Side-chain swaps in a nanobody designed against a flavodoxin-like protein

The target is a flavodoxin-like domain-containing protein from unclassified Candidatus Epulonipiscium, possibly a single domain of it: MKTLVVYYSLQGNTKKVAEIIADELGADLLEIKPIKPYSVMSALTIGKAQIKKSAAPEIQNTNVELNKYHEIIIGTPVWWFTFAPPIRAFIRKHDLSRKPIKLFCTHAGNKGTALEDLKNFIGDKNIRSTKDFYTGQKTFRPIKKDAWSTIEANVRNWVKRK

The starting nanobody, numbered sequentially like the target, is: QVQLVESGGGLVQPGGSLRLSCAASGFTISSYFMYWVRQAPGKGPEWLSHMTPSSDFAKYTDSVKGRFTISRDNAKNTLYLQMNSLKPDDTAVYYCVARGVNVGSKHYWGQGTQVTVSS

Structure prediction before any mutation:
Amino acid sequence: MKTLVVYYSLQGNTKKVAEIIADELGADLLEIKPIKPYSVMSALTIGKAQIKKSAAPEIQNTNVELNKYHEIIIGTPVWWFTFAPPIRAFIRKHDLSRKPIKLFCTHAGNKGTALEDLKNFIGDKNIRSTKDFYTGQKTFRPIKKDAWSTIEANVRNWVKRK
Amino acid sequence: QVQLVESGGGLVQPGGSLRLSCAASGFTISSYFMYWVRQAPGKGPEWLSHMTPSSDFAKYTDSVKGRFTISRDNAKNTLYLQMNSLKPDDTAVYYCVARGVNVGSKHYWGQGTQVTVSS
Repeated sequence: MKTLVVYYSLQGNTKKVAEIIADELGADLLEIKPIKPYSVMSALTIGKAQIKKSAAPEIQNTNVELNKYHEIIIGTPVWWFTFAPPIRAFIRKHDLSRKPIKLFCTHAGNKGTALEDLKNFIGDKNIRSTKDFYTGQKTFRPIKKDAWSTIEANVRNWVKRK
Repeated sequence: QVQLVESGGGLVQPGGSLRLSCAASGFTISSYFMYWVRQAPGKGPEWLSHMTPSSDFAKYTDSVKGRFTISRDNAKNTLYLQMNSLKPDDTAVYYCVARGVNVGSKHYWGQGTQVTVSS
């Protein structure tokens, strides 16, 4: 049984969580890559404007065959209390209606409505589980090593639940 | 061509140390799960340790925890295994393994390097 983890990550926190999931489940990874990469500053500015307008950046084309996967896990950082615009771009391009879906987000202490907004955008019919992870942020205050060992355990325990 | 080449094996006395190297070519190890696996004579493969692509997180099997240390140098595209406090039971061929996780990625094995721990 094969799982695909689809994620966007700016500073690597969502990527680390996605990698832990792939290690636990033997899953494949698909990184969503905007054509114009964000910086921290453009995420705060351009990303905010995109969120306000429910807009999305152009993303690199993927030729992923979703029919090869039994389950999809979607991961996003929290930007301005919701999911990041690159995730919207991916969901608009792909039919997820036939797959069980799990959602996760990474945040610096406030998940906002990110998982609820994403669930509503996808449609909650196939959403099996959601989970937030307090990963902190790298720009202002790095996470201590001990915090990542705890996060790793929580991630592995979450994805093992049916 | 993708290649993993292990080196640094040899004969060492009990209590000694060795550092194994695994030089990769044809792909970038920073994008792969990297593993050390060993196979002792007459036994199946044993996973020893691995690292995720983007983090310093390392996992170890219980029999080597505290004695072996996995690391990587992305600039040299090389994976390492520092082996301390070696025991005769550590005698095996040691393999470097790369597991791709991106859609379409493959799984690669090195040729192995012999480690012999004996008086």

All structures and outcomes described here are computed predictions, not experimental measurements.

The first variant makes two swaps in the binder's CDR2, S54→H and F57→S, and scores far below the starting design, which remains the incumbent. Originally, S54 hydrogen-bonds to target E19 through both backbone and side chain, while F57 packs against target W148. The variant has no reliable pose, so either a crowded histidine or the missing aromatic ring could be responsible.

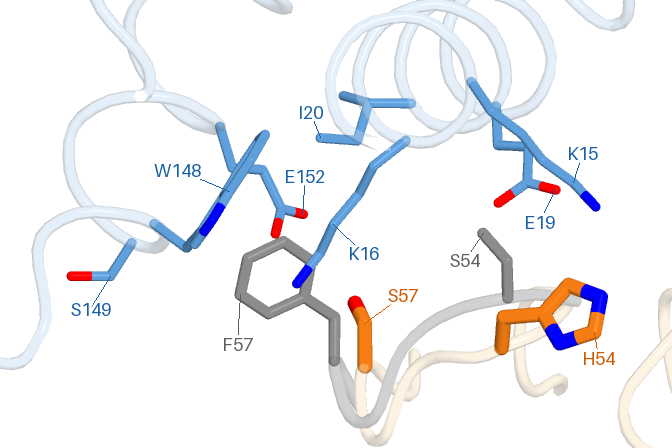
S54→H and F57→S near target K15, E19 and W148, with old side chains in gray, new ones in orange and target residues in blue. These views use one predicted model apiece and draw its polar contacts as dashes; the discussion ignores those that don't recur across predictions.

Combining S54→V, S55→R, K59→P and V103→S also scores far below the incumbent. No dependable binding mode emerges. Valine lacks the hydroxyl that S54 offers to target E19, arginine brings positive charge near target K16, and proline may strain the backbone at binder position 59. V103 only grazes the target to begin with. These effects cannot be separated.

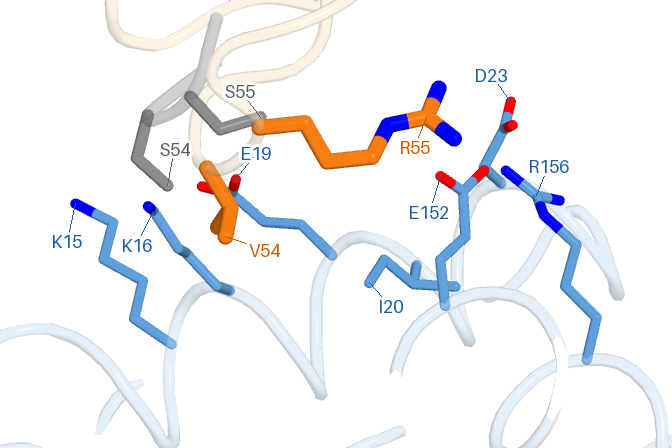
S54→V and S55→R, overlaid on the earlier design's pose, near target K16, E19 and I20.

With F33→Y and K59→G, the design falls far below the incumbent. The binder's F33, in CDR1, rests on target helix residues A22 and D23, where an added hydroxyl may not fit. Glycine removes a like-charge pairing with target R156 but also loosens the backbone. The model cannot place this variant with confidence.

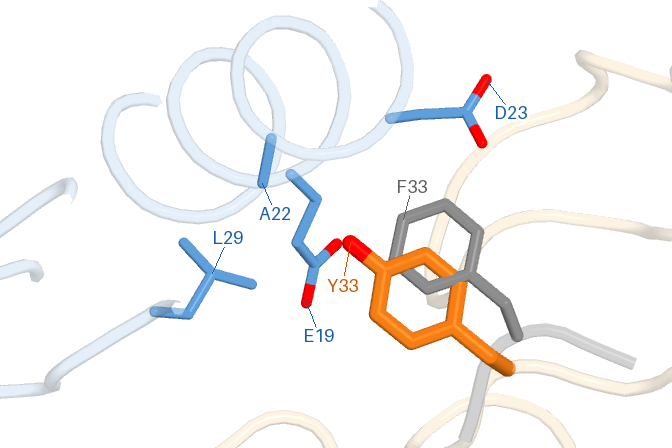
F33→Y beside target E19, A22, D23 and L29.

The pair F33→N and S55→W scores far below the incumbent too. Asparagine gives up the broad ring that covers target A22 and D23, and tryptophan adds great bulk where serine just brushes target K16 and E19. Either could explain why no convincing complex forms.

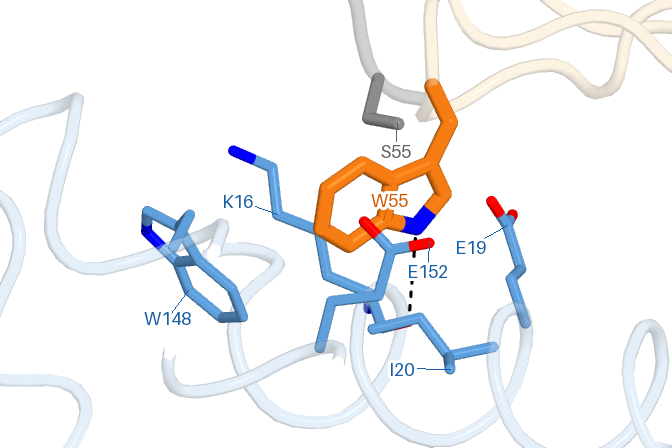
S55→W near target K16, E19, I20 and W148.

Two arginines in CDR2, H50→R and P53→R, put the variant far below the incumbent. The binder's H50 hydrogen-bonds to target D23, and P53 lies against target E19. Arginine might seem suited to these acids, yet the pose becomes uncertain, suggesting that fit matters more here than opposite charge alone.

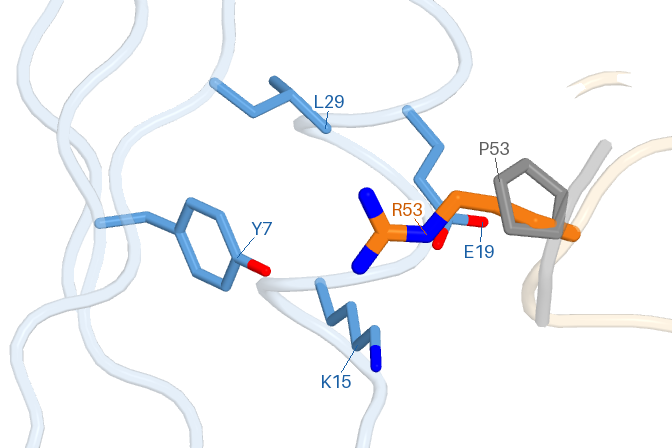
P53→R, overlaid on the earlier design's pose, near target K15, E19 and L29.

The variant with T52→L and V103→P scores far above the incumbent and replaces it. Where the binder's T52 hardly reaches target E19, leucine packs against E19, I20 and D23, plausibly filling a gap along the helix. In CDR3, P103 makes only glancing contacts around target L29 and V64, much as valine does, though it may stiffen the loop. The swaps are not tested apart.

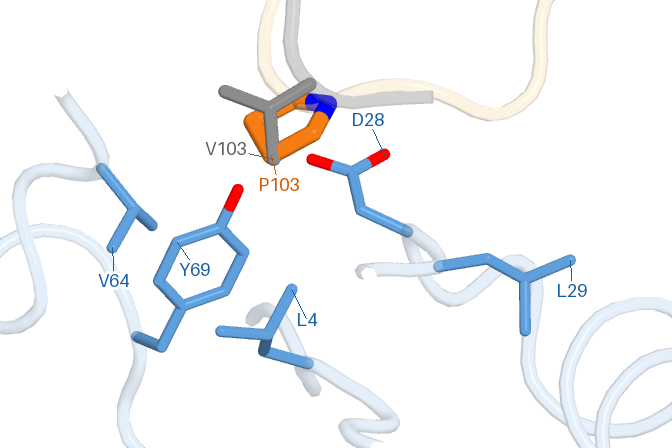
V103→P among target L4, D28, L29, V64 and Y69.

D56→G with F57→L scores above the new incumbent, and both swaps are carried forward. Binder position 57 keeps its contact with target I20 and trades W148 for E152, so an aromatic ring appears unnecessary there. Position 56 has no stable contact before or after, although glycine may ease the CDR2 turn. Meanwhile, the binder's F33 picks up target E19 as L52 lets go of it.

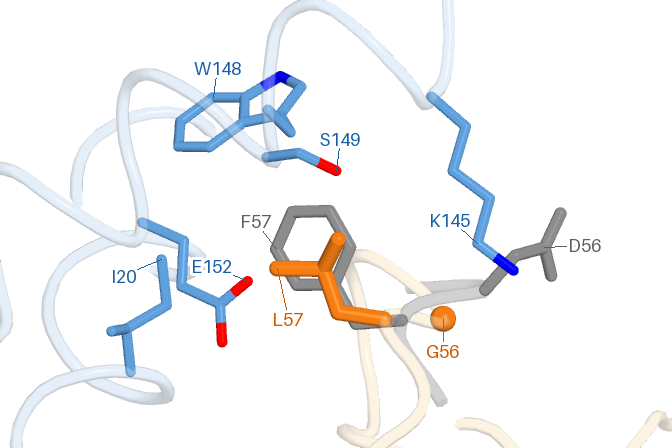
F57→L and D56→G near target I20, W148 and E152.

Together, F33→L, S55→A and G56→L score far below the incumbent. Binder L33 still meets target D23 but no longer reaches E19, and A55 loses the contact serine has with target K16. L56 finds no steady partner. The thinner coverage of the helix may outweigh a new contact between binder P103 and target D28.

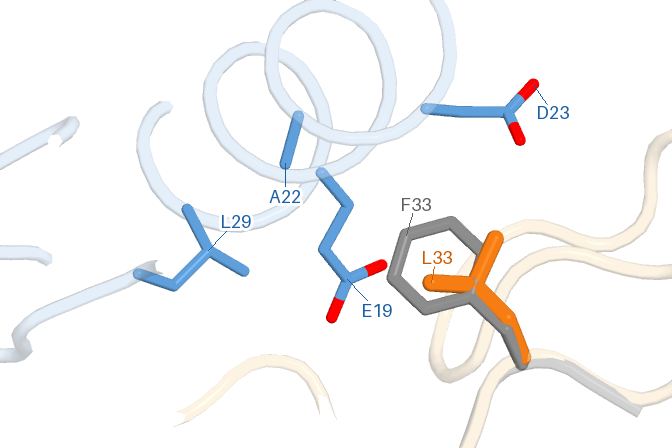
F33→L beside target E19, A22, D23 and L29.

A variant carrying P53→N, L57→R, K59→L and R99→I lands far below the incumbent. Its placement is unreliable, and all four swaps alter working contacts. In the incumbent, P53 packs on target E19, L57 on target I20 and E152, K59 now forms a salt bridge with E152, and R99 hydrogen-bonds to the backbone of target A27. The aliphatic side chains introduced at 59 and 99 cannot reproduce those polar links.

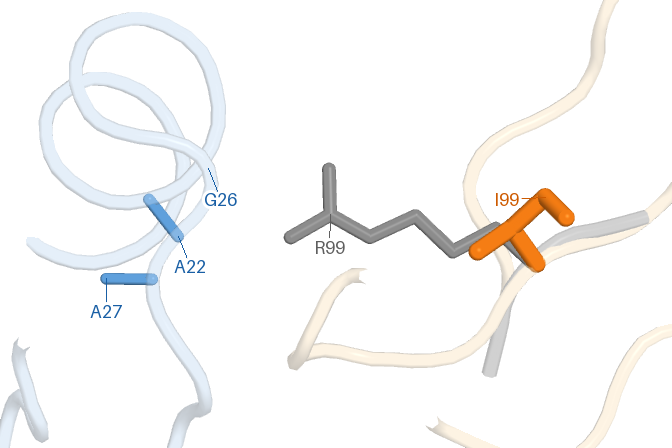
R99→I, overlaid on the earlier design's pose, near target A22, G26 and A27.

Y35→F, S54→G and R99→E likewise score far below the incumbent. No well-defined pose is found. Glycine removes the binder hydroxyl that engages target E19, and glutamate cannot donate a hydrogen bond to the target A27 backbone as arginine does. The binder's Y35 only skims target D23, and its share in the decline is unknown.

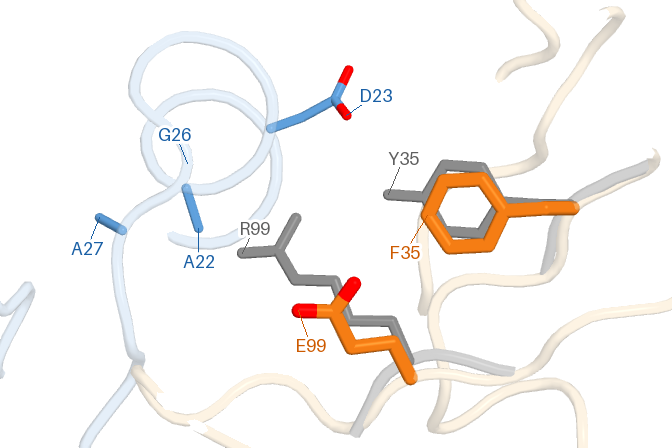
R99→E and Y35→F, overlaid on the earlier design's pose, near target A22, D23 and A27.

Introducing two tryptophans, L52→W and S54→W, leaves the design far below the incumbent. Both rings find partners: W52 spreads over target E19, A22, D23 and L29, and W54 packs on target G12, K15 and K16, hydrogen-bonding to the G12 backbone. However, the binder shifts, F33 loses target E19 and D23, and H50 loses its hydrogen bond to D23. Although binder S55 gains hydrogen bonds to E19, the bulk seems to displace more useful contacts than it adds.

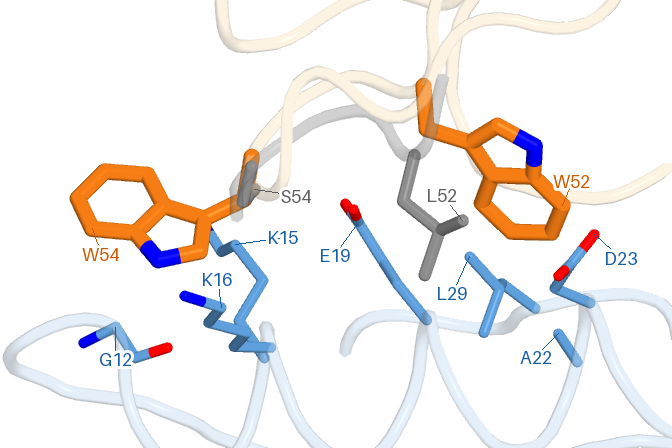
S54→W and L52→W with target G12, K15, E19, D23 and L29.

S54→H, this time with V101→I, scores far below the incumbent. Histidine keeps the backbone hydrogen bond to target E19 but loses the side-chain one, and leans on target K15 instead of K16. Binder F33 also leaves E19, while S55 gains a backbone bond to it. In CDR3, I101 pairs with target L29 just as valine does, so the contacts point toward position 54 without isolating it.

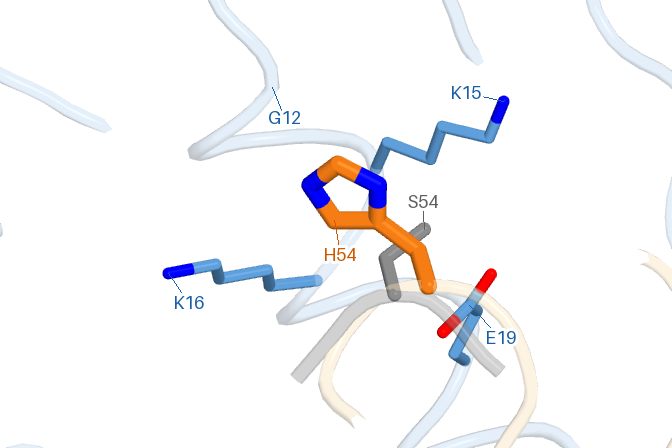
S54→H near target G12, K15, K16 and E19.

The combination of S55→T, A58→T, V101→A and N102→T scores above the incumbent and takes its place. With an extra methyl group, binder T55 reaches target W148 while staying on K16. A101 preserves both the packing and the backbone-to-backbone hydrogen bond with target strand residue L29. T102 is peripheral, T58 makes no lasting contact, and L57 loses target I20. The added reach of T55 is one possible source of the gain.

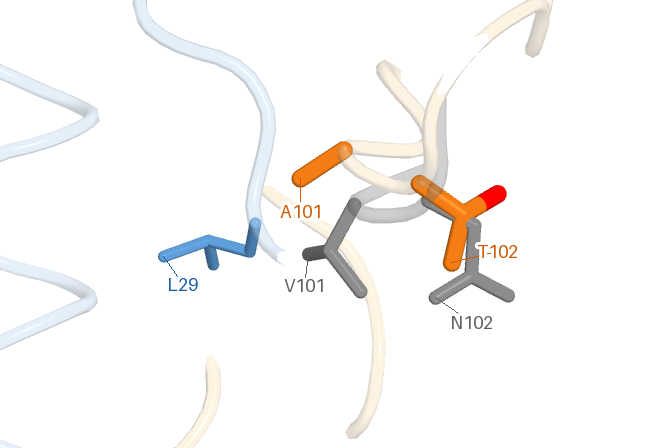
V101→A and N102→T beside target L29.

Y32→A in CDR1, with G100→L and H107→D in CDR3, scores above that incumbent, and all three are kept. None of these binder positions touches the target steadily before or after, and A101 even loses its packing on target L29. The contacts do not explain the improvement, which may reflect loop shape.

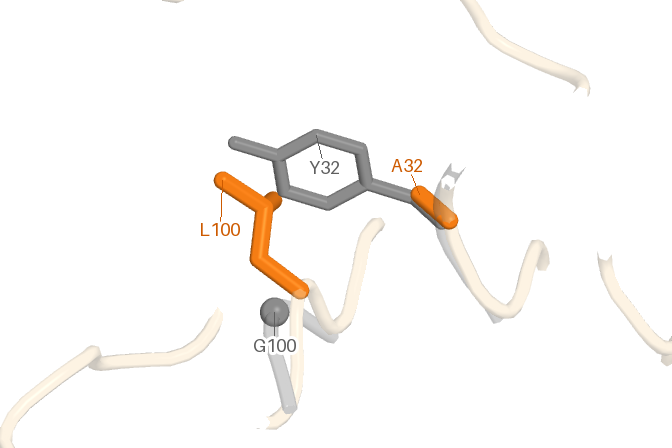
Y32→A and G100→L, with no target residue close enough to be drawn.

Swapping F33→W and A101→L drops the design far below the incumbent. Tryptophan retains the ring's contacts with target E19, D23 and L29, adds A22 and hydrogen-bonds to D23, and binder L57 regains target I20. But L101 loses the backbone pairing with L29, and binder R99 loses its hydrogen bond to the target A22 backbone and its packing on G26. The larger side chains may be pushing CDR3 out of position.

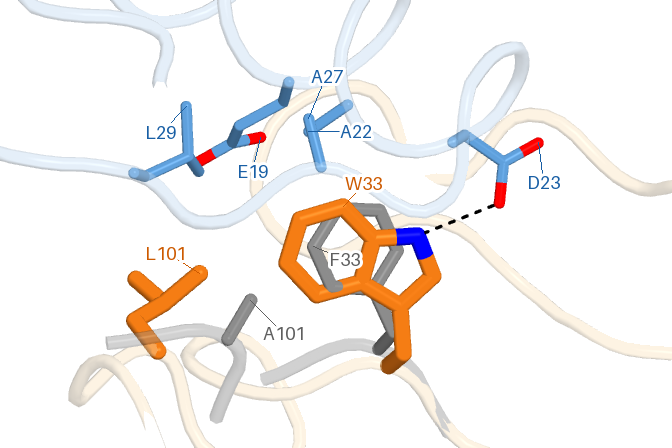
F33→W and A101→L with target E19, A22, D23, A27 and L29.

The best design overall is thus the one completed by Y32→A, G100→L and H107→D. It scores far above the start and has a confidently predicted interface.

Its sequence is: QVQLVESGGGLVQPGGSLRLSCAASGFTISSAFMYWVRQAPGKGPEWLSHMLPSTGLTKYTDSVKGRFTISRDNAKNTLYLQMNSLKPDDTAVYYCVARLATPGSKDYWGQGTQVTVSS

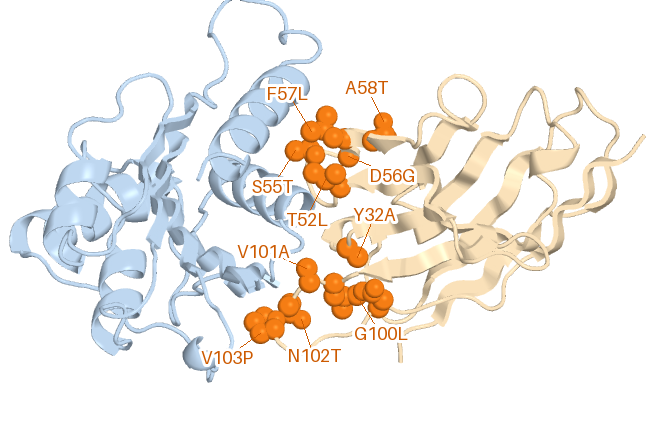
The whole final complex, with the target in pale blue, the binder in pale orange and side chains that differ from the start as orange spheres.

The predictions favor a binder that fits closely over the target helix bearing K16, E19, I20 and D23. On the binder, this calls for a small hydroxyl side chain at 54 and a histidine at 50, hydrogen-bonding to E19 and D23 respectively. Phenylalanine at 33, leucine at 52 and proline at 53 supply the packing around them. Toward the target's other contacted helix, the favored binder residues are threonine at 55 against W148, leucine at 57 against E152, and lysine at 59, whose salt bridge to E152 persists despite nearby R156.

In CDR3, the predictions favor arginine at 99 to bond with the target backbone at A22 and A27, a compact residue at 101 that permits backbone pairing with target L29, and proline at 103 against target V64. They disfavor tryptophan or arginine crowded into the CDR2 contact surface, and every variant that replaces binder F33, S54, K59 or R99 scores far below its incumbent. Because swaps always come in groups, these preferences are inferences, but they suggest that extra contacts are not worth disturbing the hydrogen bonds to target E19, D23 and L29.